Designing a nanobody against a YafQ family toxin

The target is a YafQ family toxin from a type II toxin-antitoxin system in Campylobacterales. The site of interest spans its N-terminal strand and the neighbouring helices.

Target sequence: MLKLKIENSFKRDVKIAYKQGLKQDEIEPIIHKLLSQELLEPKYKDHKLQGDLKDFRECHIKPDLLLIYQVKQDSLHLVRIGSHSHLFK

Starting nanobody: QWQLVESGGGLVQAGGSLRLSCTASGFTSLIFLMGWYRQTAGNEREWVALIYSAGIAGYADSVKGRFTISRDNAKNTVYLQMNSLKPEDTAVYYCTATSLASLDPENYYWGQGTPVTVSS

Predicted structure:
Amino acid sequence: MLKLKIENSFKRDVKIAYKQGLKQDEIEPIIHKLLSQELLEPKYKDHKLQGDLKDFRECHIKPDLLLIYQVKQDSLHLVRIGSHSHLFK
Amino acid sequence: QWQLVESGGGLVQAGGSLRLSCTASGFTSLIFLMGWYRQTAGNEREWVALIYSAGIAGYADSVKGRFTISRDNAKNTVYLQMNSLKPEDTAVYYCTATSLASLDPENYYWGQGTPVTVSS
Repeated sequence: MLKLKIENSFKRDVKIAYKQGLKQDEIEPIIHKLLSQELLEPKYKDHKLQGDLKDFRECHIKPDLLLIYQVKQDSLHLVRIGSHSHLFK
Repeated sequence: QWQLVESGGGLVQAGGSLRLSCTASGFTSLIFLMGWYRQTAGNEREWVALIYSAGIAGYADSVKGRFTISRDNAKNTVYLQMNSLKPEDTAVYYCTATSLASLDPENYYWGQGTPVTVSS
């Protein structure tokens, strides 16, 4: 079981996501699998990012809600969460 | 501002049972994750179990099938039912809680611990 590390950027993002209707049962299964180092189901489209973000991974909690994260040493870092336009505009 | 208070520890014979509880107070948002760690003298805290607000639970291999974690979101309380206790379960048990949205520098909040002693 990895340790959970929550970046300040994620803390701000997730408050917005909750206000926009994110439910606990939508995010918790994904976080649990990541903390357990289990593979995400294909529908979550988990993949490495490219270019300047190549050390990070992205998955789709919902079709238009992205989670940006990183696994380092024994920790899962939650970095960003939001729509593609919010995160990459 | 968060406080976590554990209870239910004590002395029990091997094969016996205990039920720990922990209540969180002083928070303003839903607690994403609650759980239990334990510590013996001279060792780092060892993960025991965790439970998410929607009820997904996970267990360390050493306790699977013997311990059951549950939570009451209305009371912000987590429980650990410990059955078939063994002397190696002897430790101080710590409650922990995490919020995804807390701006505190620590990701995990900790109780002061409740001692459990399992005699043979």

All structures and outcomes here are computed predictions, untested by experiment. Numbering is sequential along each chain, not by an antibody scheme.

At the start, the nanobody's CDR1 and CDR2 loops lie along the target helix carrying Gln24, Glu28 and His32. CDR3 meets the target's strand at Leu4 to Ile6 and another helix at Phe10 to Lys15. Each candidate is made from the best design so far, and its mutations carry forward only if it improves on that design.

1. What is the predicted binding outcome of A101M? No meaningful shift. In CDR3, Ala101 rests against target Lys15, and the longer methionine also reaches target Tyr18. Elsewhere, binder Phe32 picks up target Leu4 while binder Ala54 loses target Asp25. These changes bring no net benefit, so the starting design stays.

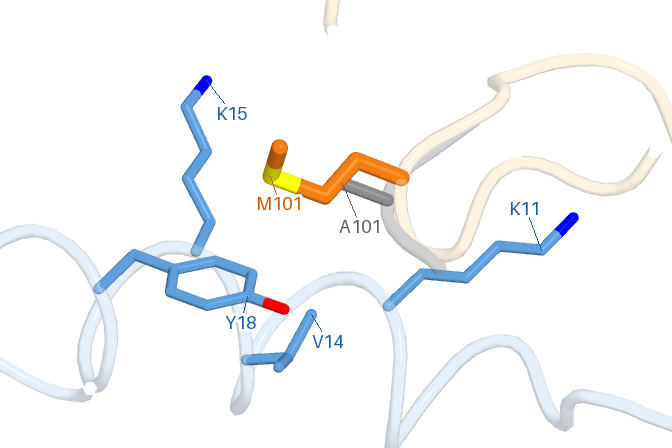
A101M, with the old side chain in gray, the new one in orange, and target Lys11, Val14, Lys15 and Tyr18 in blue. Only one of the repeated predictions is pictured each time, with dashes for its possible hydrogen bonds; some don't hold up in repeat predictions, and the text doesn't count them.

2. Would adopting Y52F and L100V improve predicted binding? No, it is a large setback. Tyr52 in CDR2 lies against target Glu28 and hydrogen-bonds to His32, while Leu100 in CDR3 meets target Ile6, Phe10 and Val14. The candidate cannot be placed reliably on the target. The missing hydroxyl, the shorter hydrophobic side chain or both may be responsible.

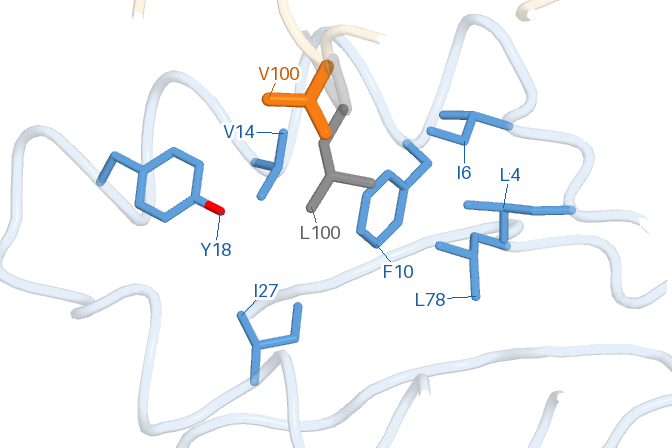
L100V among target residues including Ile6, Phe10 and Val14.

3. Does a candidate with G58Q and S99N gain or lose predicted affinity? It loses a great deal. Gly58 in CDR2 only grazes target His32, as Ser99 in CDR3 does target Ile6. Both replacements are larger and may crowd the interface, but there is no dependable bound structure to show whether either does.

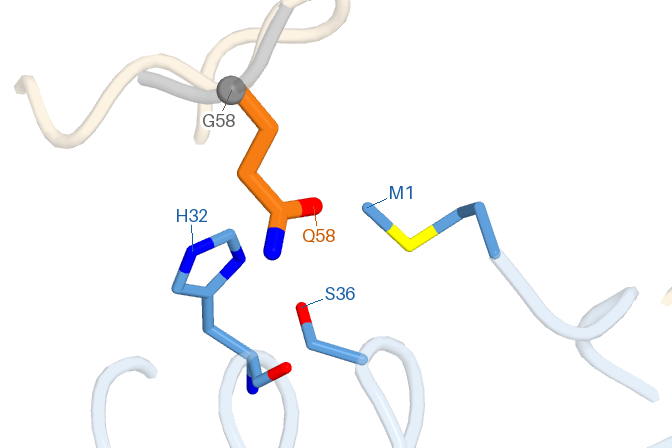
G58Q overlaid on the earlier design's pose, with target Met1, His32 and Ser36.

4. Does L100H improve or worsen modelled binding? It worsens it sharply, and the binding arrangement becomes uncertain. This time the mutation at position 100 comes alone. Target Ile6, Phe10 and Val14 form a nonpolar patch, which probably suits leucine much better than a flat, polar histidine ring.

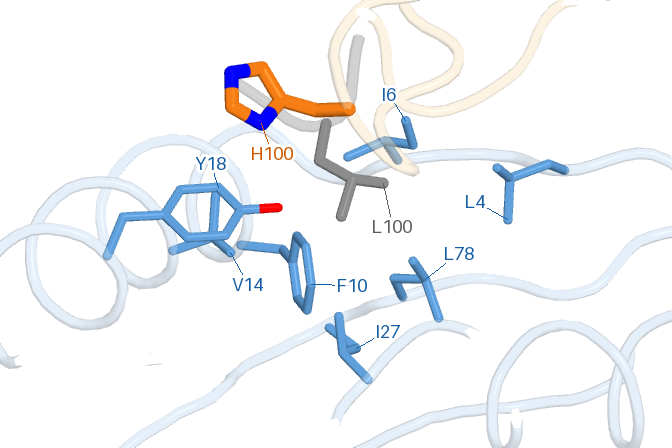
L100H overlaid on the earlier design's pose, near target Ile6, Phe10 and Val14.

5. True or false: the candidate with G58S and A101M is predicted to bind less tightly than the best design so far? False; it is predicted to bind more tightly, and both mutations are kept. Met101 again spans target Lys15 and Tyr18, while Ser58 brushes target Met1 and His32. Since A101M alone is neutral, serine seems to make the difference, by itself or with methionine, though its faint contacts do not explain how.

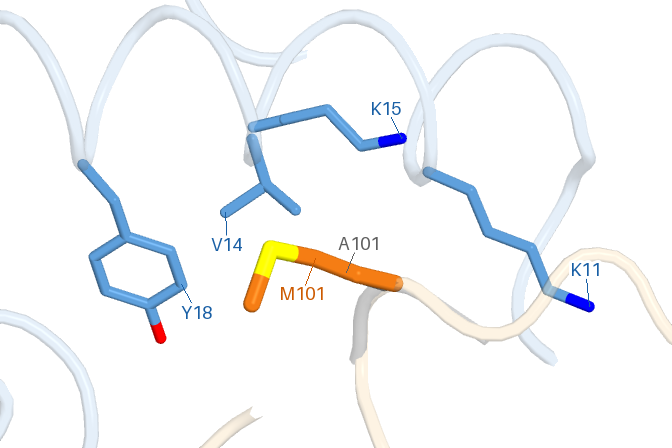
A101M beside target Lys11, Val14, Lys15 and Tyr18.

6. How does A54V stack up against the best design so far? It comes out ahead in predicted binding and is carried forward. Ala54 in CDR2 offers a backbone hydrogen bond to target Glu28. Valine keeps that bond and adds packing against target Gln24, Asp25 and Glu28. Its branched side chain probably covers this helix better, although binder Leu100 loses touch with target Val14.

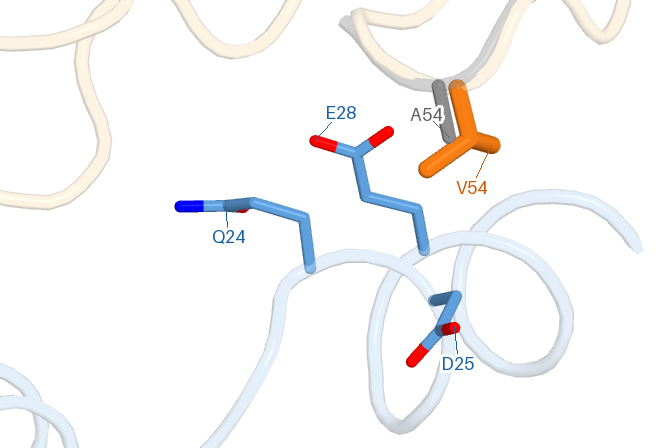
A54V beside target Gln24, Asp25 and Glu28.

7. What do Y52T and L103D together do to predicted binding? They improve it, and both are kept. Threonine, though much smaller than tyrosine, still meets target Glu28 and His32. In CDR3, Leu103 hardly reaches target Lys11, whereas the negatively charged Asp103 forms a salt bridge with target Lys15. Binder Phe32 and Val54 add packing against target Leu35 and Pro29 respectively, and binder Ser53 gains a hydrogen bond to target Gln24. Closer seating or the charge pair could explain the gain, so neither mutation takes sole credit.

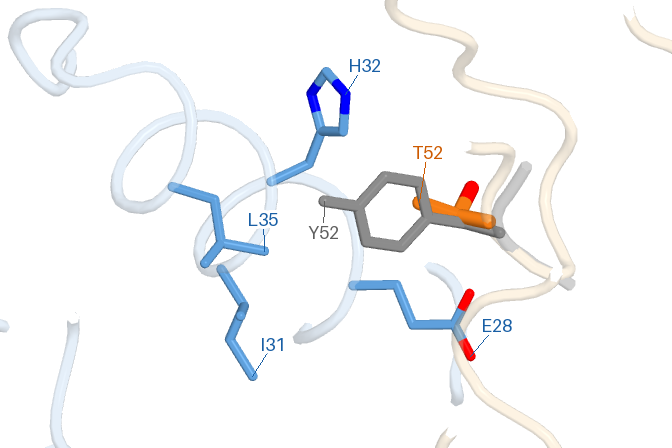
Y52T beside target Glu28, Ile31, His32 and Leu35.

8. Would switching to D103G and Y108M give a better predicted binder? No, it is a setback. Gly103 gives up the salt bridge to target Lys15. Tyr108 in CDR3 lies against target Leu4 and hydrogen-bonds to its backbone, while methionine finds no lasting contact. Binder Asn107 also loses its bond to the backbone of target Ile6. CDR3 thus sheds contacts on both helix and strand, and either loss may matter.

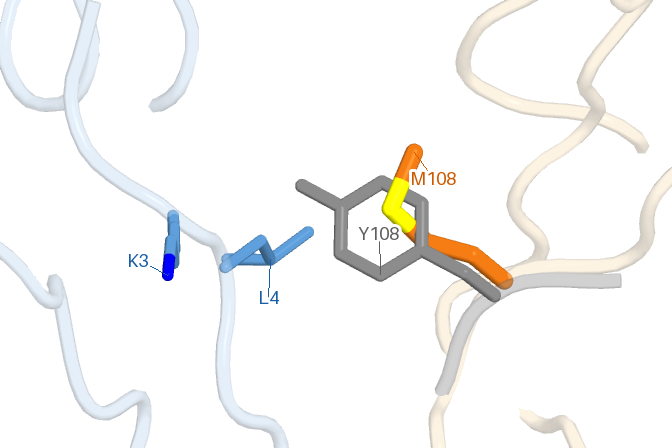
Y108M beside target Lys3 and Leu4.

9. Is affinity expected to rise or fall with S58W and M101I? It is expected to fall steeply. Ser58 by now hydrogen-bonds to target His32. Tryptophan bonds to target His32 and Ser36 and also presses against Met1 and Leu35, while Ile101 adds target Val14 to the Lys15 and Tyr18 that methionine covers. However, binder Phe32, Thr52 and Val54 lose target Leu35, His32 and Pro29 respectively. The new contacts may come at the expense of the overall fit.

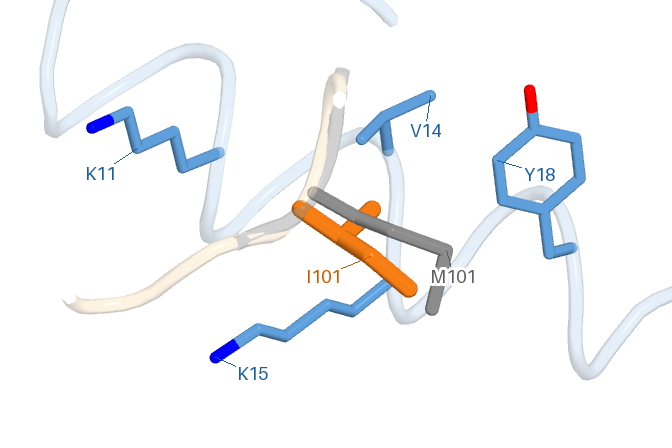
M101I beside target Lys11, Val14, Lys15 and Tyr18.

10. Do L100V and N107Y help or harm computed binding? They harm it greatly. Leu100 now sits against target Phe10 and Ile31, whereas valine meets only target Ile6. Tyr107 still lies on the strand but bonds to the backbone of target Leu4, where asparagine bonds to that of Ile6. Binder Met101 also loses target Lys15. Either mutation could be unsettling CDR3.

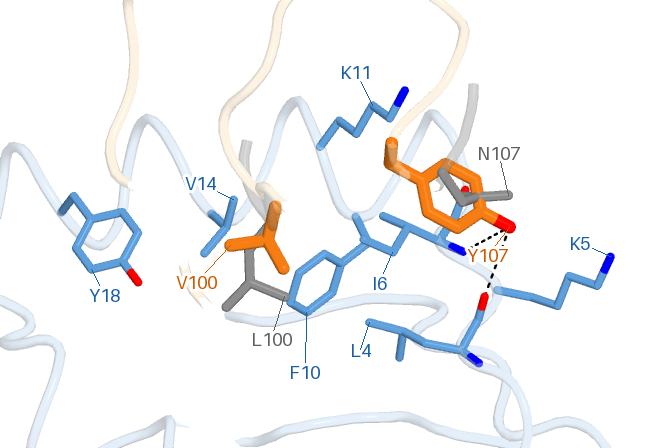
L100V and N107Y with target residues including Leu4, Lys5, Ile6 and Phe10.

11. True or false: T52K weakens predicted binding? True, and by a wide margin. Thr52 fits against target Glu28 and His32. Lysine might seem a natural partner for the glutamate, yet no trustworthy complex emerges. Size alone is an unlikely cause, since tyrosine is accommodated here in earlier designs. A partly buried positive charge may be the difficulty.

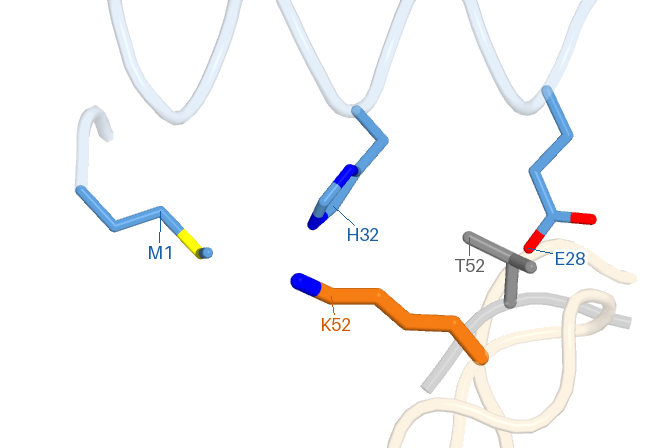
T52K with target Met1, Glu28 and His32.

12. Where does L100G stand against the best design so far? Far behind in predicted binding, with no well-defined position on the target. Glycine removes the side chain that meets target Phe10 and Ile31 and may also loosen the loop. Together with L100H, this suggests that position 100 needs nonpolar bulk.

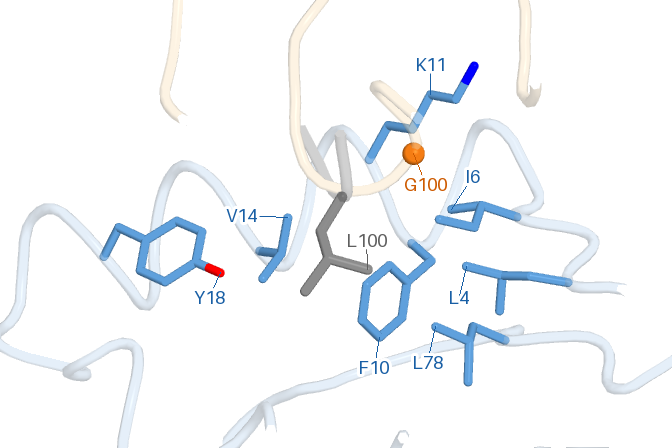
L100G among target residues including Ile6, Phe10 and Val14.

13. What is the modelled effect of I31L and F32L in CDR1? A large reduction in predicted binding. The binder's Ile31 only skims target Gln24 and Glu28, and leucine there makes no consistent contact. Binder Phe32 spans target Leu4, Glu28, Ile31 and Leu35, of which leucine retains Glu28 and Ile31. Losing a ring that links strand and helix is a plausible cause, though I31L may contribute.

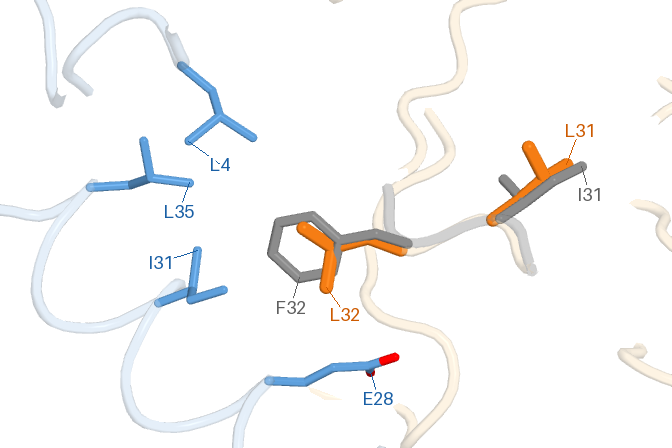
F32L and I31L with target Leu4, Glu28, Ile31 and Leu35.

14. Would V54S with N107D be an upgrade? No, predicted binding declines. Val54 covers target Gln24, Asp25, Glu28 and Pro29, while the small, polar serine only grazes Glu28 and loses the backbone hydrogen bond. Asp107 preserves asparagine's contacts with target Lys5 and Ile6. The contacts point toward position 54, but a cost from the new charge at 107 cannot be excluded.

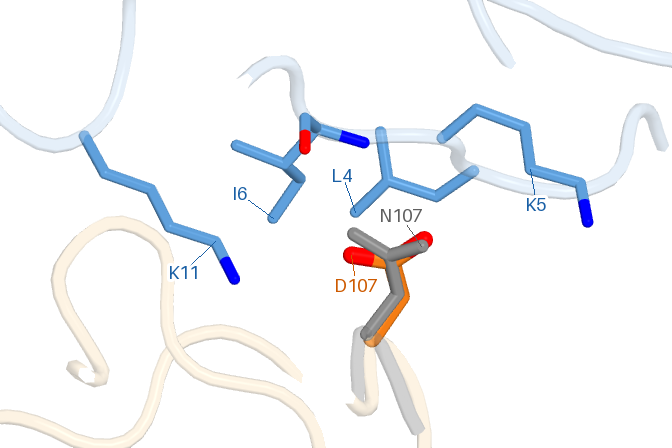
N107D beside target Leu4, Lys5, Ile6 and Lys11.

15. Does S58Y gain or lose affinity in the prediction? It loses heavily. Tyrosine trades serine's hydrogen bond to target His32 for packing against target Met1 and His32. Meanwhile binder Thr52 loses target Glu28, and binder Ser53 and Val54 lose target Gln24. A bulky residue here probably displaces CDR2 along the helix, which also fits the candidates containing Gln58 and Trp58.

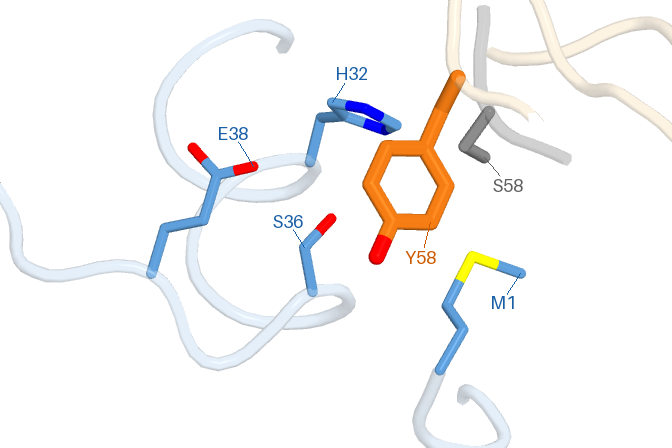
S58Y beside target Met1, His32, Ser36 and Glu38.

16. Does D103Y make predicted binding better or worse? Neither; it looks neutral, so Asp103 stays. Tyrosine replaces the salt bridge to target Lys15 with a hydrogen bond and packing against the same residue. Lysine offers both a charged tip and a nonpolar stem, so the two ways of engaging it may be worth about the same.

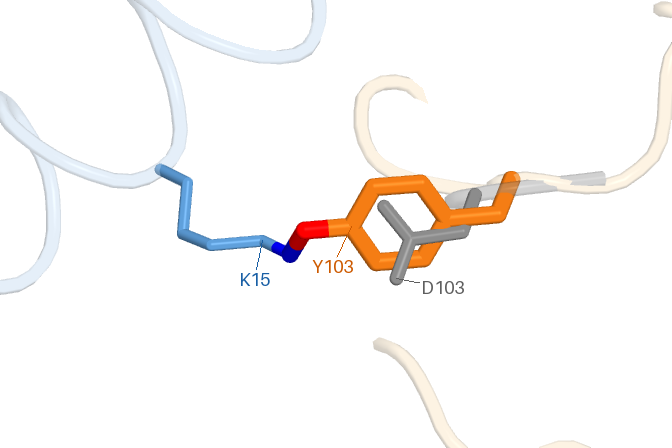
D103Y beside target Lys15.

17. True or false: L33D with S53R is expected to bind less tightly than the best design so far? True, far less tightly, and its placement on the target is unresolved. Ser53 in CDR2 hydrogen-bonds to target Gln24 and Glu28, an arrangement that a long arginine may disrupt. Leu33 in CDR1 scarcely meets target Leu35, but a charge there could disturb the nanobody's own packing. The two effects cannot be separated.

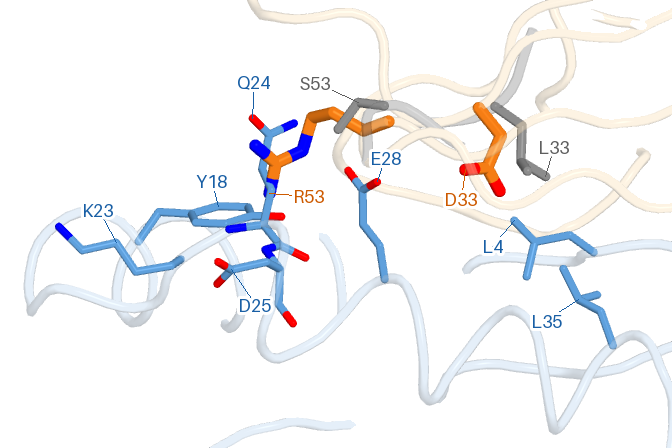
S53R and L33D overlaid on the earlier design's pose, with target residues including Gln24, Glu28 and Leu35.

The best design overall is candidate 7, which carries Y52T, A54V, G58S, A101M and L103D. It is predicted to bind far better than the starting nanobody, with a confidently modelled interface.

Final sequence: QWQLVESGGGLVQAGGSLRLSCTASGFTSLIFLMGWYRQTAGNEREWVALITSVGIASYADSVKGRFTISRDNAKNTVYLQMNSLKPEDTAVYYCTATSLMSDDPENYYWGQGTPVTVSS

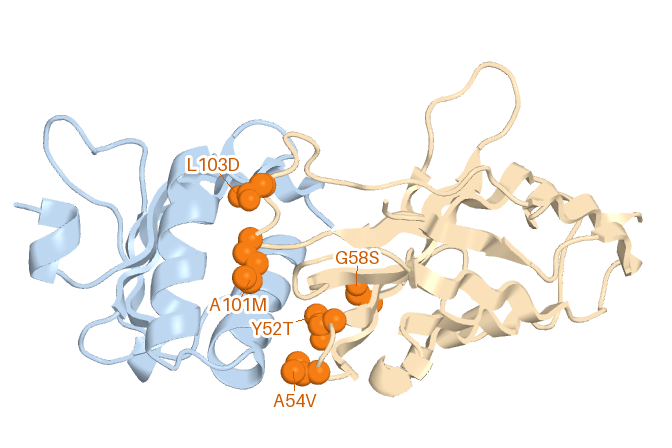
The final complex, with the target in pale blue, the binder in pale orange and side chains that differ from the start as orange spheres.

For this target, the predictions favor a nonpolar centre, with binder Leu100 against target Phe10 and Ile31, and aromatic binder Phe32 reaching from target Leu4 to Leu35. Along the target helix from Gln24 to His32, they favor compact CDR2 side chains: Thr52, Val54 and Ile56 for packing, Ser53 and Ser58 for hydrogen bonds. In CDR3, they favor keeping Asn107 and Tyr108 bonded to the target strand's backbone, with aspartate or tyrosine at 103 engaging target Lys15. Binder Met101 reaches target Tyr18 but brings no gain alone.

The clearest things to avoid in the binder, each predicted from a single mutation, are histidine or glycine at 100, lysine at 52 and a large ring such as tyrosine at 58. Paired mutations also argue, less directly, against shrinking Phe32 or Val54 and against giving up the hydrogen bonds of Ser53 and Tyr108. Added contacts at one position are a poor guide unless the neighbouring residues keep their fit.